# A helical minibinder against bacterial inorganic diphosphatase

A phenylalanine on an exposed strand marked this site on bacterial inorganic diphosphatase, with aliphatic side chains beside it and charged loops around it.

Target sequence: MIKVFIQDEAGSYDRNLHNEKTLEYKSTFRISRPYPYPYGFIIGTSAEDKDNVDCYVITNERLKTGTIVECEPIGLLEQVEDGEVDHKILAVIPGEDSELGEGLLEVFRDFISHVLGKRASVGRLLPREAALRHIQAFRDA

Starting binder: QSFEEQVREIMRAMRRNPGNASELAQELFEAYQAARREQEEEEQSEEEREEMAALLMQAMFDMFKAADDDEEQAPEIQDFMDQVMRLQ

Predicted complex (target, then binder):
Amino acid sequence: MIKVFIQDEAGSYDRNLHNEKTLEYKSTFRISRPYPYPYGFIIGTSAEDKDNVDCYVITNERLKTGTIVECEPIGLLEQVEDGEVDHKILAVIPGEDSELGEGLLEVFRDFISHVLGKRASVGRLLPREAALRHIQAFRDA
Amino acid sequence: QSFEEQVREIMRAMRRNPGNASELAQELFEAYQAARREQEEEEQSEEEREEMAALLMQAMFDMFKAADDDEEQAPEIQDFMDQVMRLQ
Repeated sequence: MIKVFIQDEAGSYDRNLHNEKTLEYKSTFRISRPYPYPYGFIIGTSAEDKDNVDCYVITNERLKTGTIVECEPIGLLEQVEDGEVDHKILAVIPGEDSELGEGLLEVFRDFISHVLGKRASVGRLLPREAALRHIQAFRDA
Repeated sequence: QSFEEQVREIMRAMRRNPGNASELAQELFEAYQAARREQEEEEQSEEEREEMAALLMQAMFDMFKAADDDEEQAPEIQDFMDQVMRLQ
């Protein structure tokens, strides 16, 4: 189980910035495509003053910005952004399920390519074990 | 070199040295102004202009985030974002 702070709501064109230690809202910026799923960061994964690990919550539930949701990691979306590894965790709400298939991958490719263009490349969907290793690598000391 | 390619290179430079975020934001804004002047000469569509502005603003926001709470850099990057919005 992980705790995800929801920054950005599914269907929204708003990208929110929060102080990732205090959770205080800082600012909002418009993006060119709506978020396909709720998006935020995993609390307690900001080792060495880095930003926390980002996470999409694959759900049809309306998750509001500023809430903390307990989630189950199910996979890792491979992403390189601006020449650096920037993988995202995929998670579900407990009791829900989702397939990590080509349909889901194409949703993310479409979203990310329109928002970031040539700055980002999207690779594969990796299984839960890869997600857990990635989270552990960035856990706070 | 297209504007999108310039944005990519500037953002890669920012990732390697985030301490230069405000200087790189200035470079990005100057690249945007140059690309916008070329767009006007080529009579490109409003959609292409909006896409260029969106790409710029996304990059500026990421630089703003990378500046963290740096009291000198963050306000400068915000000023560039405000200037872009006024050009729209």

Binder helix 3 covered target F29, L17, V115 and L116, while helix 1 met target D82, K118 and R119. All structures and binding effects were computed, not measured. Each mutant was made from the best design so far, the incumbent, and compared with it. Mutated residues always belong to the binder.

## The charged rim and the hydrophobic patch

E5→L + R15→Y + K65→R changed residues that formed salt bridges with target K118, E81/D82 and E20/D51, respectively. Modelled with the target, the mutant seemed a far weaker binder. It found no reliable placement, perhaps because helix 1 had lost complementary charges.

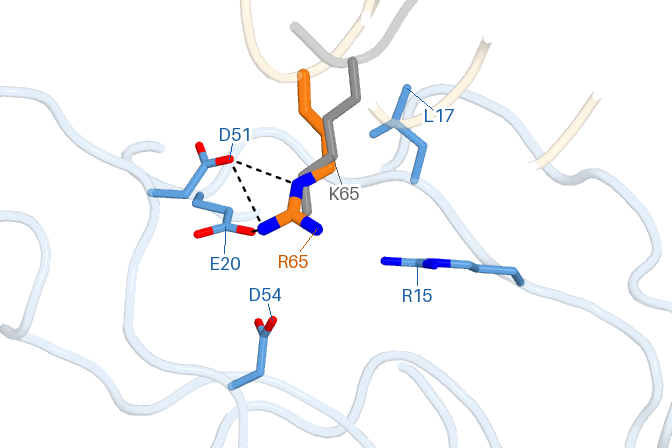
K65→R near target R15, L17, E20 and D51, with the old side chain gray, the new one orange and target residues blue. Only one of the repeated predictions is pictured each time, with dashes for its possible hydrogen bonds; only those that persist from model to model count as bonds in the text.

In E4→D + R8→S + Q58→M, the first two residues had touched target K118, and the glutamine lay on target F29, V115 and L116. Predicted affinity climbed, and this mutant became the incumbent. D4 kept a hydrogen bond to the target K118 backbone, S8 made one to target D82, and M58 added target R15 to the glutamine's contacts. Flexible, nonpolar methionine plausibly suited the patch better than an amide, though its contribution was not isolated.

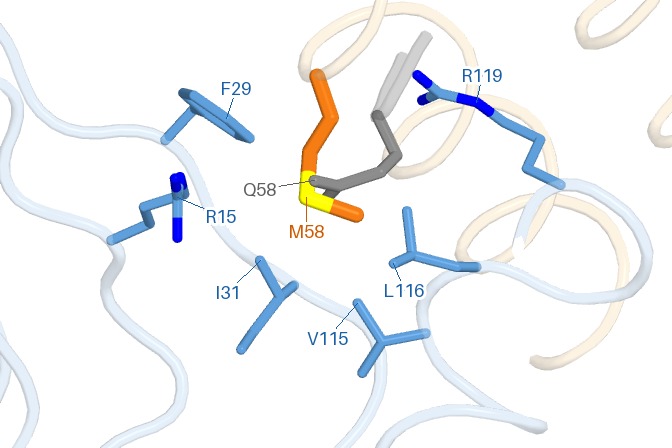
Q58→M among target R15, F29, V115 and L116.

D4→W + M11→Y replaced residues resting against target K118 and D82. The model estimated that binding was greatly diminished. No dependable complex emerged, suggesting that the large rings were hard to fit against these loops.

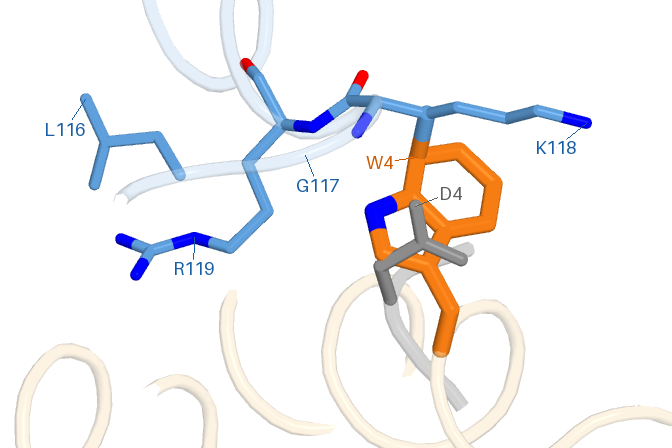
D4→W beside target G117, K118 and R119.

R12→E + E47→K + D68→E altered a contact with target D82, a salt bridge to target R33 and a glancing approach to target K26. The interface was expected to become much weaker. Docking was uncertain, possibly because both reversals would set like charges together.

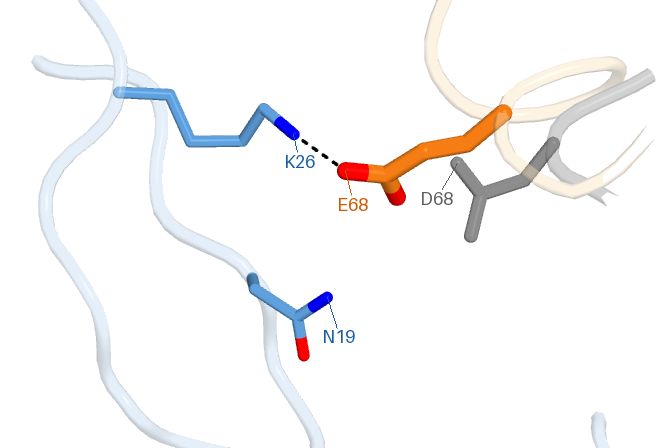
D68→E near target N19 and K26.

## Helix 3 along the strands

M57→I + A59→Q + K65→R changed residues that lay on target F29, grazed target R119 and paired with target E20 and D51, respectively. In the model, this was a much poorer binder, with no settled position. K65→R had now appeared in both this and the first mutant, but never alone, so its role remained unclear.

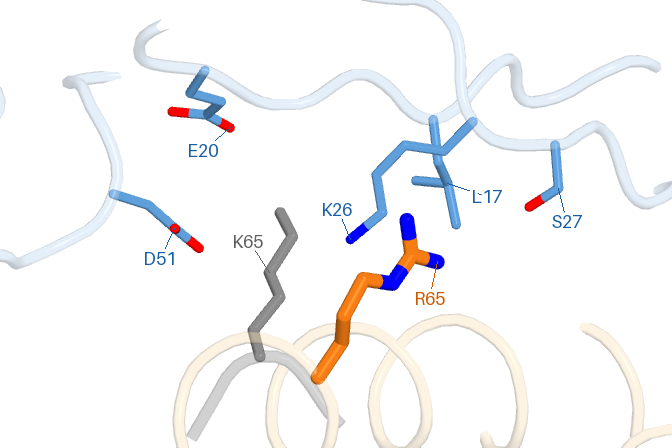
K65→R laid onto the incumbent's pose, near target E20, K26 and D51.

Before L55→V + F61→K, the leucine touched target L116 and R119, and the phenylalanine target L17 and F29. Computed affinity fell steeply. Both replacements kept those neighbours, and K61 hydrogen-bonded to target S27, but binder E5 lost its bridge to target K118. A shorter branch and a charged chain probably covered the nonpolar surface less well.

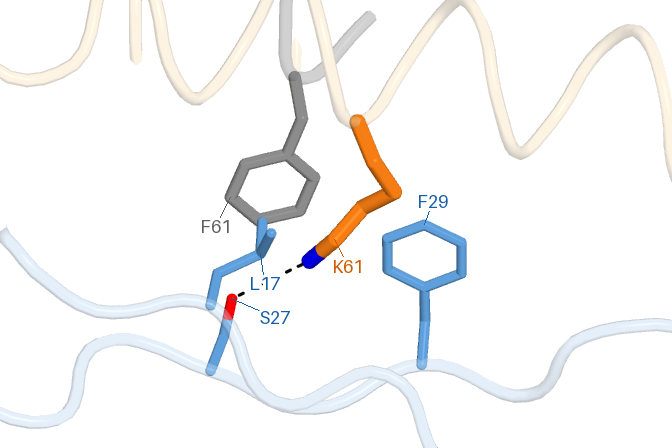
F61→K against target L17, S27 and F29.

E47→M + E51→Q + M58→Q replaced the acids paired with target R33 and the methionine on the target F29 patch. Binding was estimated to drop sharply, and the binder could not be placed with confidence. Since the starting design had docked with Q58, neutralizing the acids seemed a likely contributor.

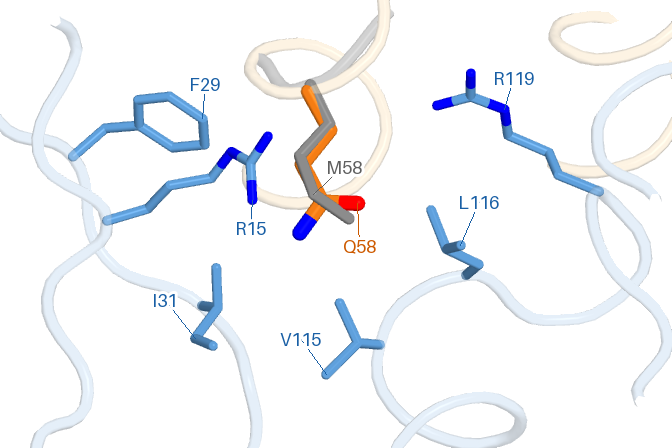
M58→Q among target R15, F29, V115 and L116.

F64→E + K65→N changed a ring that skimmed target K26 and the lysine bridging target E20 and D51. The predicted interface became far weaker. E64 formed a salt bridge with target K26, while N65 scarcely reached target D51. The new ion pair apparently could not make up for those surrendered.

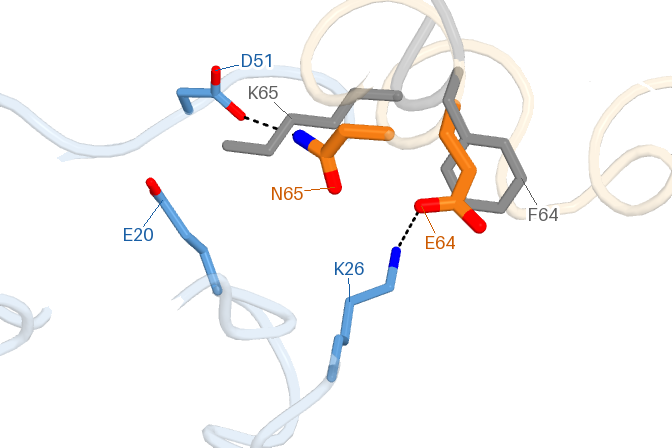
F64→E and K65→N near target E20, K26 and D51.

E47→I + F64→A exchanged a partner of target R33 and the same ring near target K26. The modelled mutant appeared to bind far less well. Neither new side chain held a lasting contact, and the missing salt bridge offered a plausible explanation.

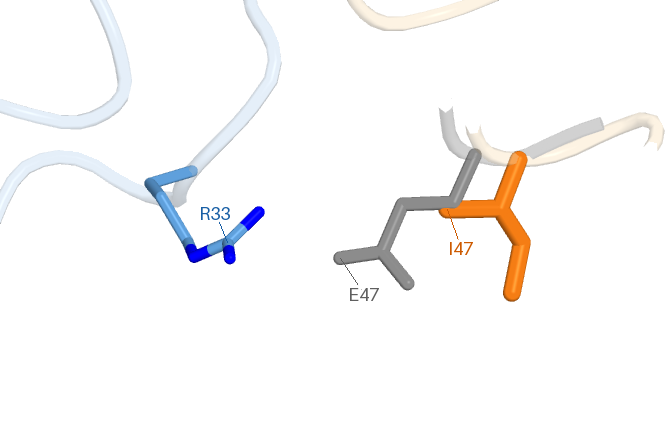
E47→I beside target R33.

## Around the target's arginine loops

V7→W + S8→K replaced residues lying against target R119, the serine also bonding to target D82. Predicted affinity plunged, and no trustworthy arrangement was found. Crowding, together with positive charge beside a basic loop, may have been responsible.

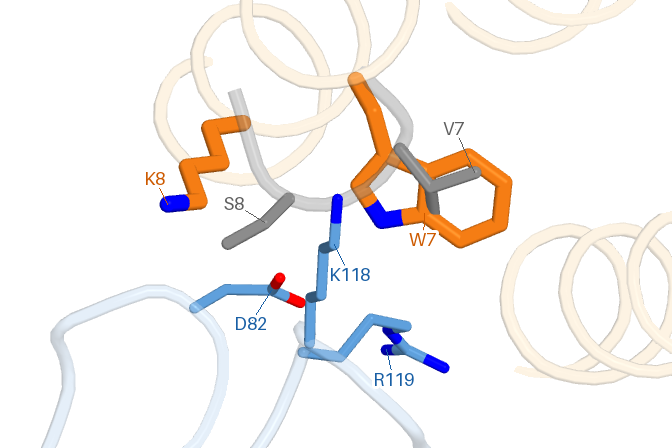
V7→W and S8→K near target D82, K118 and R119.

S8→A + E51→F changed that serine and a glutamate that touched target S32 and paired with target R33. The calculation indicated a large loss of binding. A8 rested on target K118 and R119, and F51 on target H114. Nonpolar contact seemingly did not replace the polar links, although the cost could not be divided between the mutations.

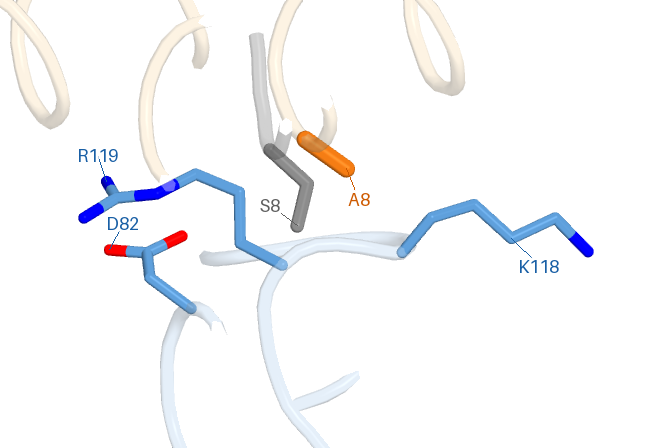
S8→A among target D82, K118 and R119.

L55→K + M58→K + D62→N altered the hydrophobic residues over target L116 and an acid paired with target R119. A much weaker interface was predicted, without a well-defined binding mode. Burying lysines while removing a salt bridge was probably too costly.

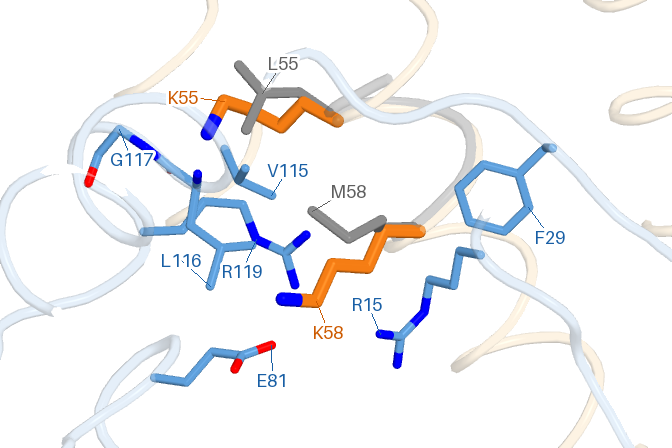
L55→K and M58→K laid onto the incumbent's pose, near target F29, V115, L116 and R119.

M11→V + E51→D + A54→T changed residues touching target D82, S32/R33 and I31, respectively. The modelled mutant seemed a stronger binder and became the incumbent. V11 stayed against target D82, while binder D51 kept the bridge to target R33 and added hydrogen bonds to target S32 and H114. T54 touched target I31 and V115 and bonded to the side chain and backbone of target S32. Short polar groups appeared to fit this loop well.

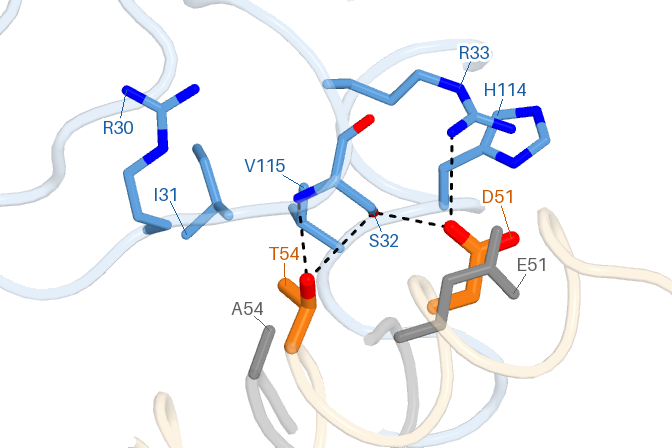
E51→D and A54→T beside target I31, S32, R33, H114 and V115.

## The aromatic contact and the helix 1 edge

A59→K + F61→Y replaced an alanine just within reach of target R119 and the ring on target L17, S27 and F29. Computed affinity declined. K59 paired with target E81 and D82, but binder R15 lost its own bridge to the latter. Y61 kept target L17 and bonded to target K26 while leaving F29, so the loss of aromatic contact may have outweighed the polar gains.

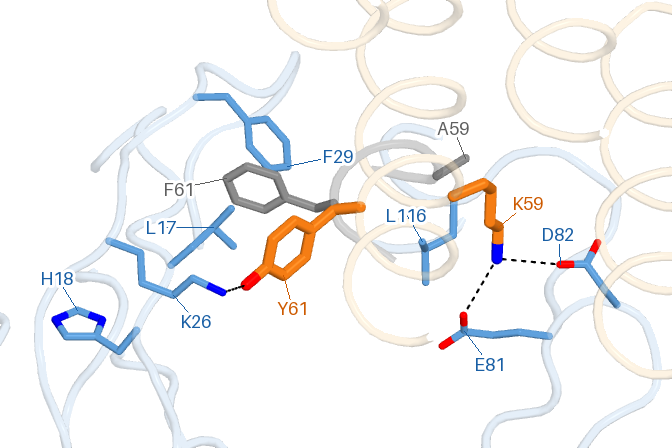
A59→K and F61→Y with target L17, K26, F29, E81 and D82.

D4→S + E47→Q + F61→W changed the partners of the target K118 backbone, R33 and L17/F29, respectively. The model estimated that binding diminished. S4 preserved the backbone bond, Q47 traded its salt bridge for a bond to the target S32 backbone, and W61 lay on target L17 and K26. Separation from target F29 was again a possible cause, as was the lost charge.

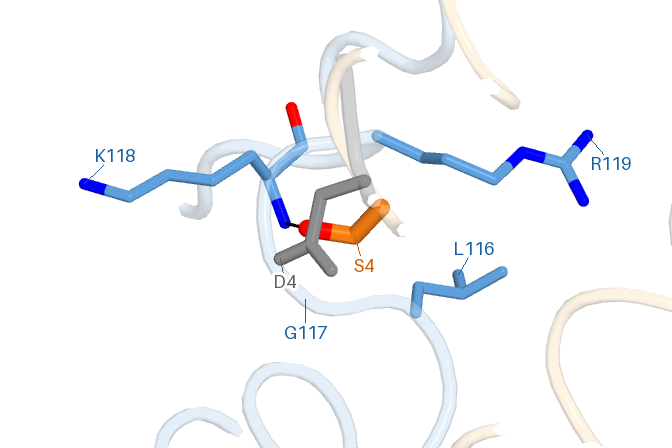
D4→S beside target G117 and K118.

S8→N + F64→L replaced the serine bonded to target D82 and a ring that by then touched target L17. The interface was predicted to become stronger, and the mutant took over as incumbent. N8 lay against target K118 and R119, binder V11 gained contact with target R119, and L64 had no persistent partner. These contacts did not readily explain the gain, but the serine's hydrogen bond was evidently dispensable.

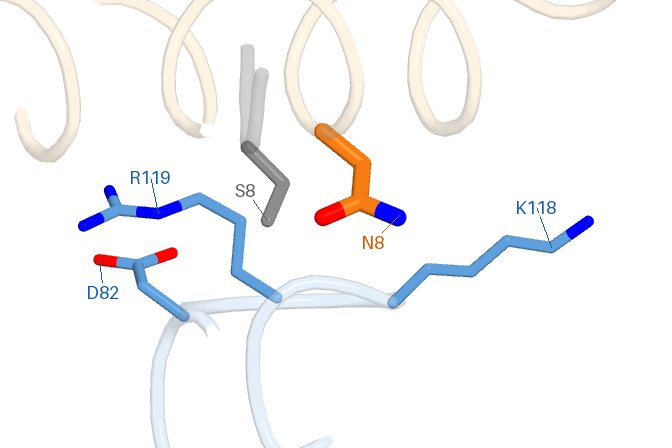
S8→N among target D82, K118 and R119.

D4→H + R15→M + L55→V altered a bond to the target K118 backbone, a bridge to target D82 and a contact with target L116. This mutant was modelled as a weaker binder. All three replacements still touched those partners, but the hydrogen bond and salt bridge were gone, which may account for the decline.

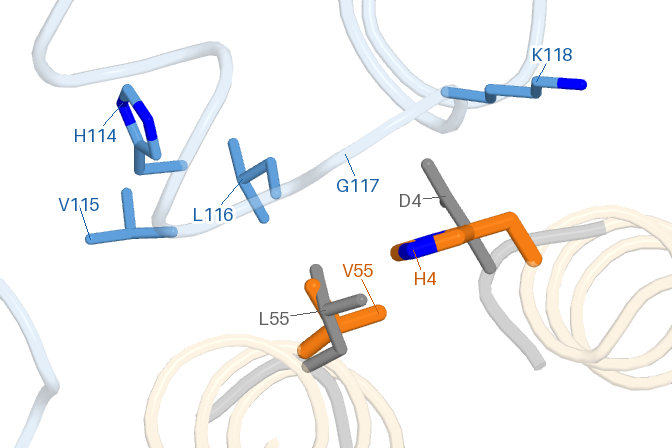
D4→H and L55→V near target L116, G117 and K118.

## The interface as a whole

The best design carried E4→D + R8→N + M11→V + E51→D + A54→T + Q58→M + F64→L. Its interface was modelled with confidence, and it was predicted to bind far better than the start.

Final binder: QSFDEQVNEIVRAMRRNPGNASELAQELFEAYQAARREQEEEEQSEEEREDMATLLMMAMFDMLKAADDDEEQAPEIQDFMDQVMRLQ

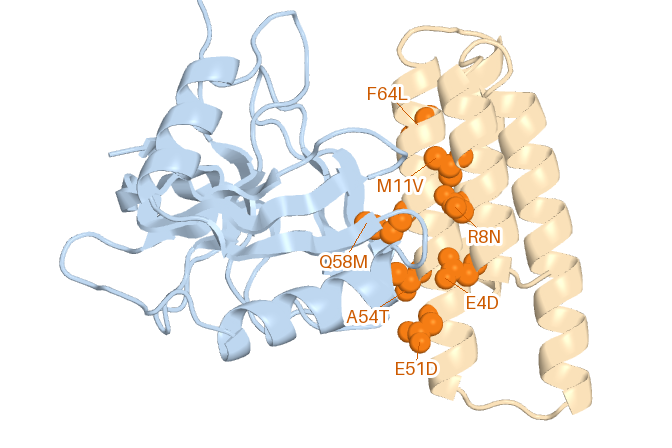
The final complex, with the target pale blue, the binder pale orange and side chains that differ from the start as orange spheres.

Because mutations always came in groups, the preferences of single positions remained inferences. The predictions favored a nonpolar centre on helix 3, with binder L55, M57, M58 and F61 covering target L116, F29 and L17. Beside it they favored short hydrogen-bonding groups, binder D51 and T54, against target S32. On helix 1, compact residues at 4, 7, 8 and 11 suited the target K118–R119 loop, with binder D4 holding its backbone.

Around the rim, the predictions favored complementary charge: binder E47 and D51 for target R33, binder D62 for target R119, binder E5 for target K118, binder R15 for target D82, and binder K65 for target D51. They disfavored designs that neutralized or reversed these charges, put lysine on the hydrophobic patch, crowded helix 1 with aromatic rings, or drew the ring at binder position 61 away from target F29.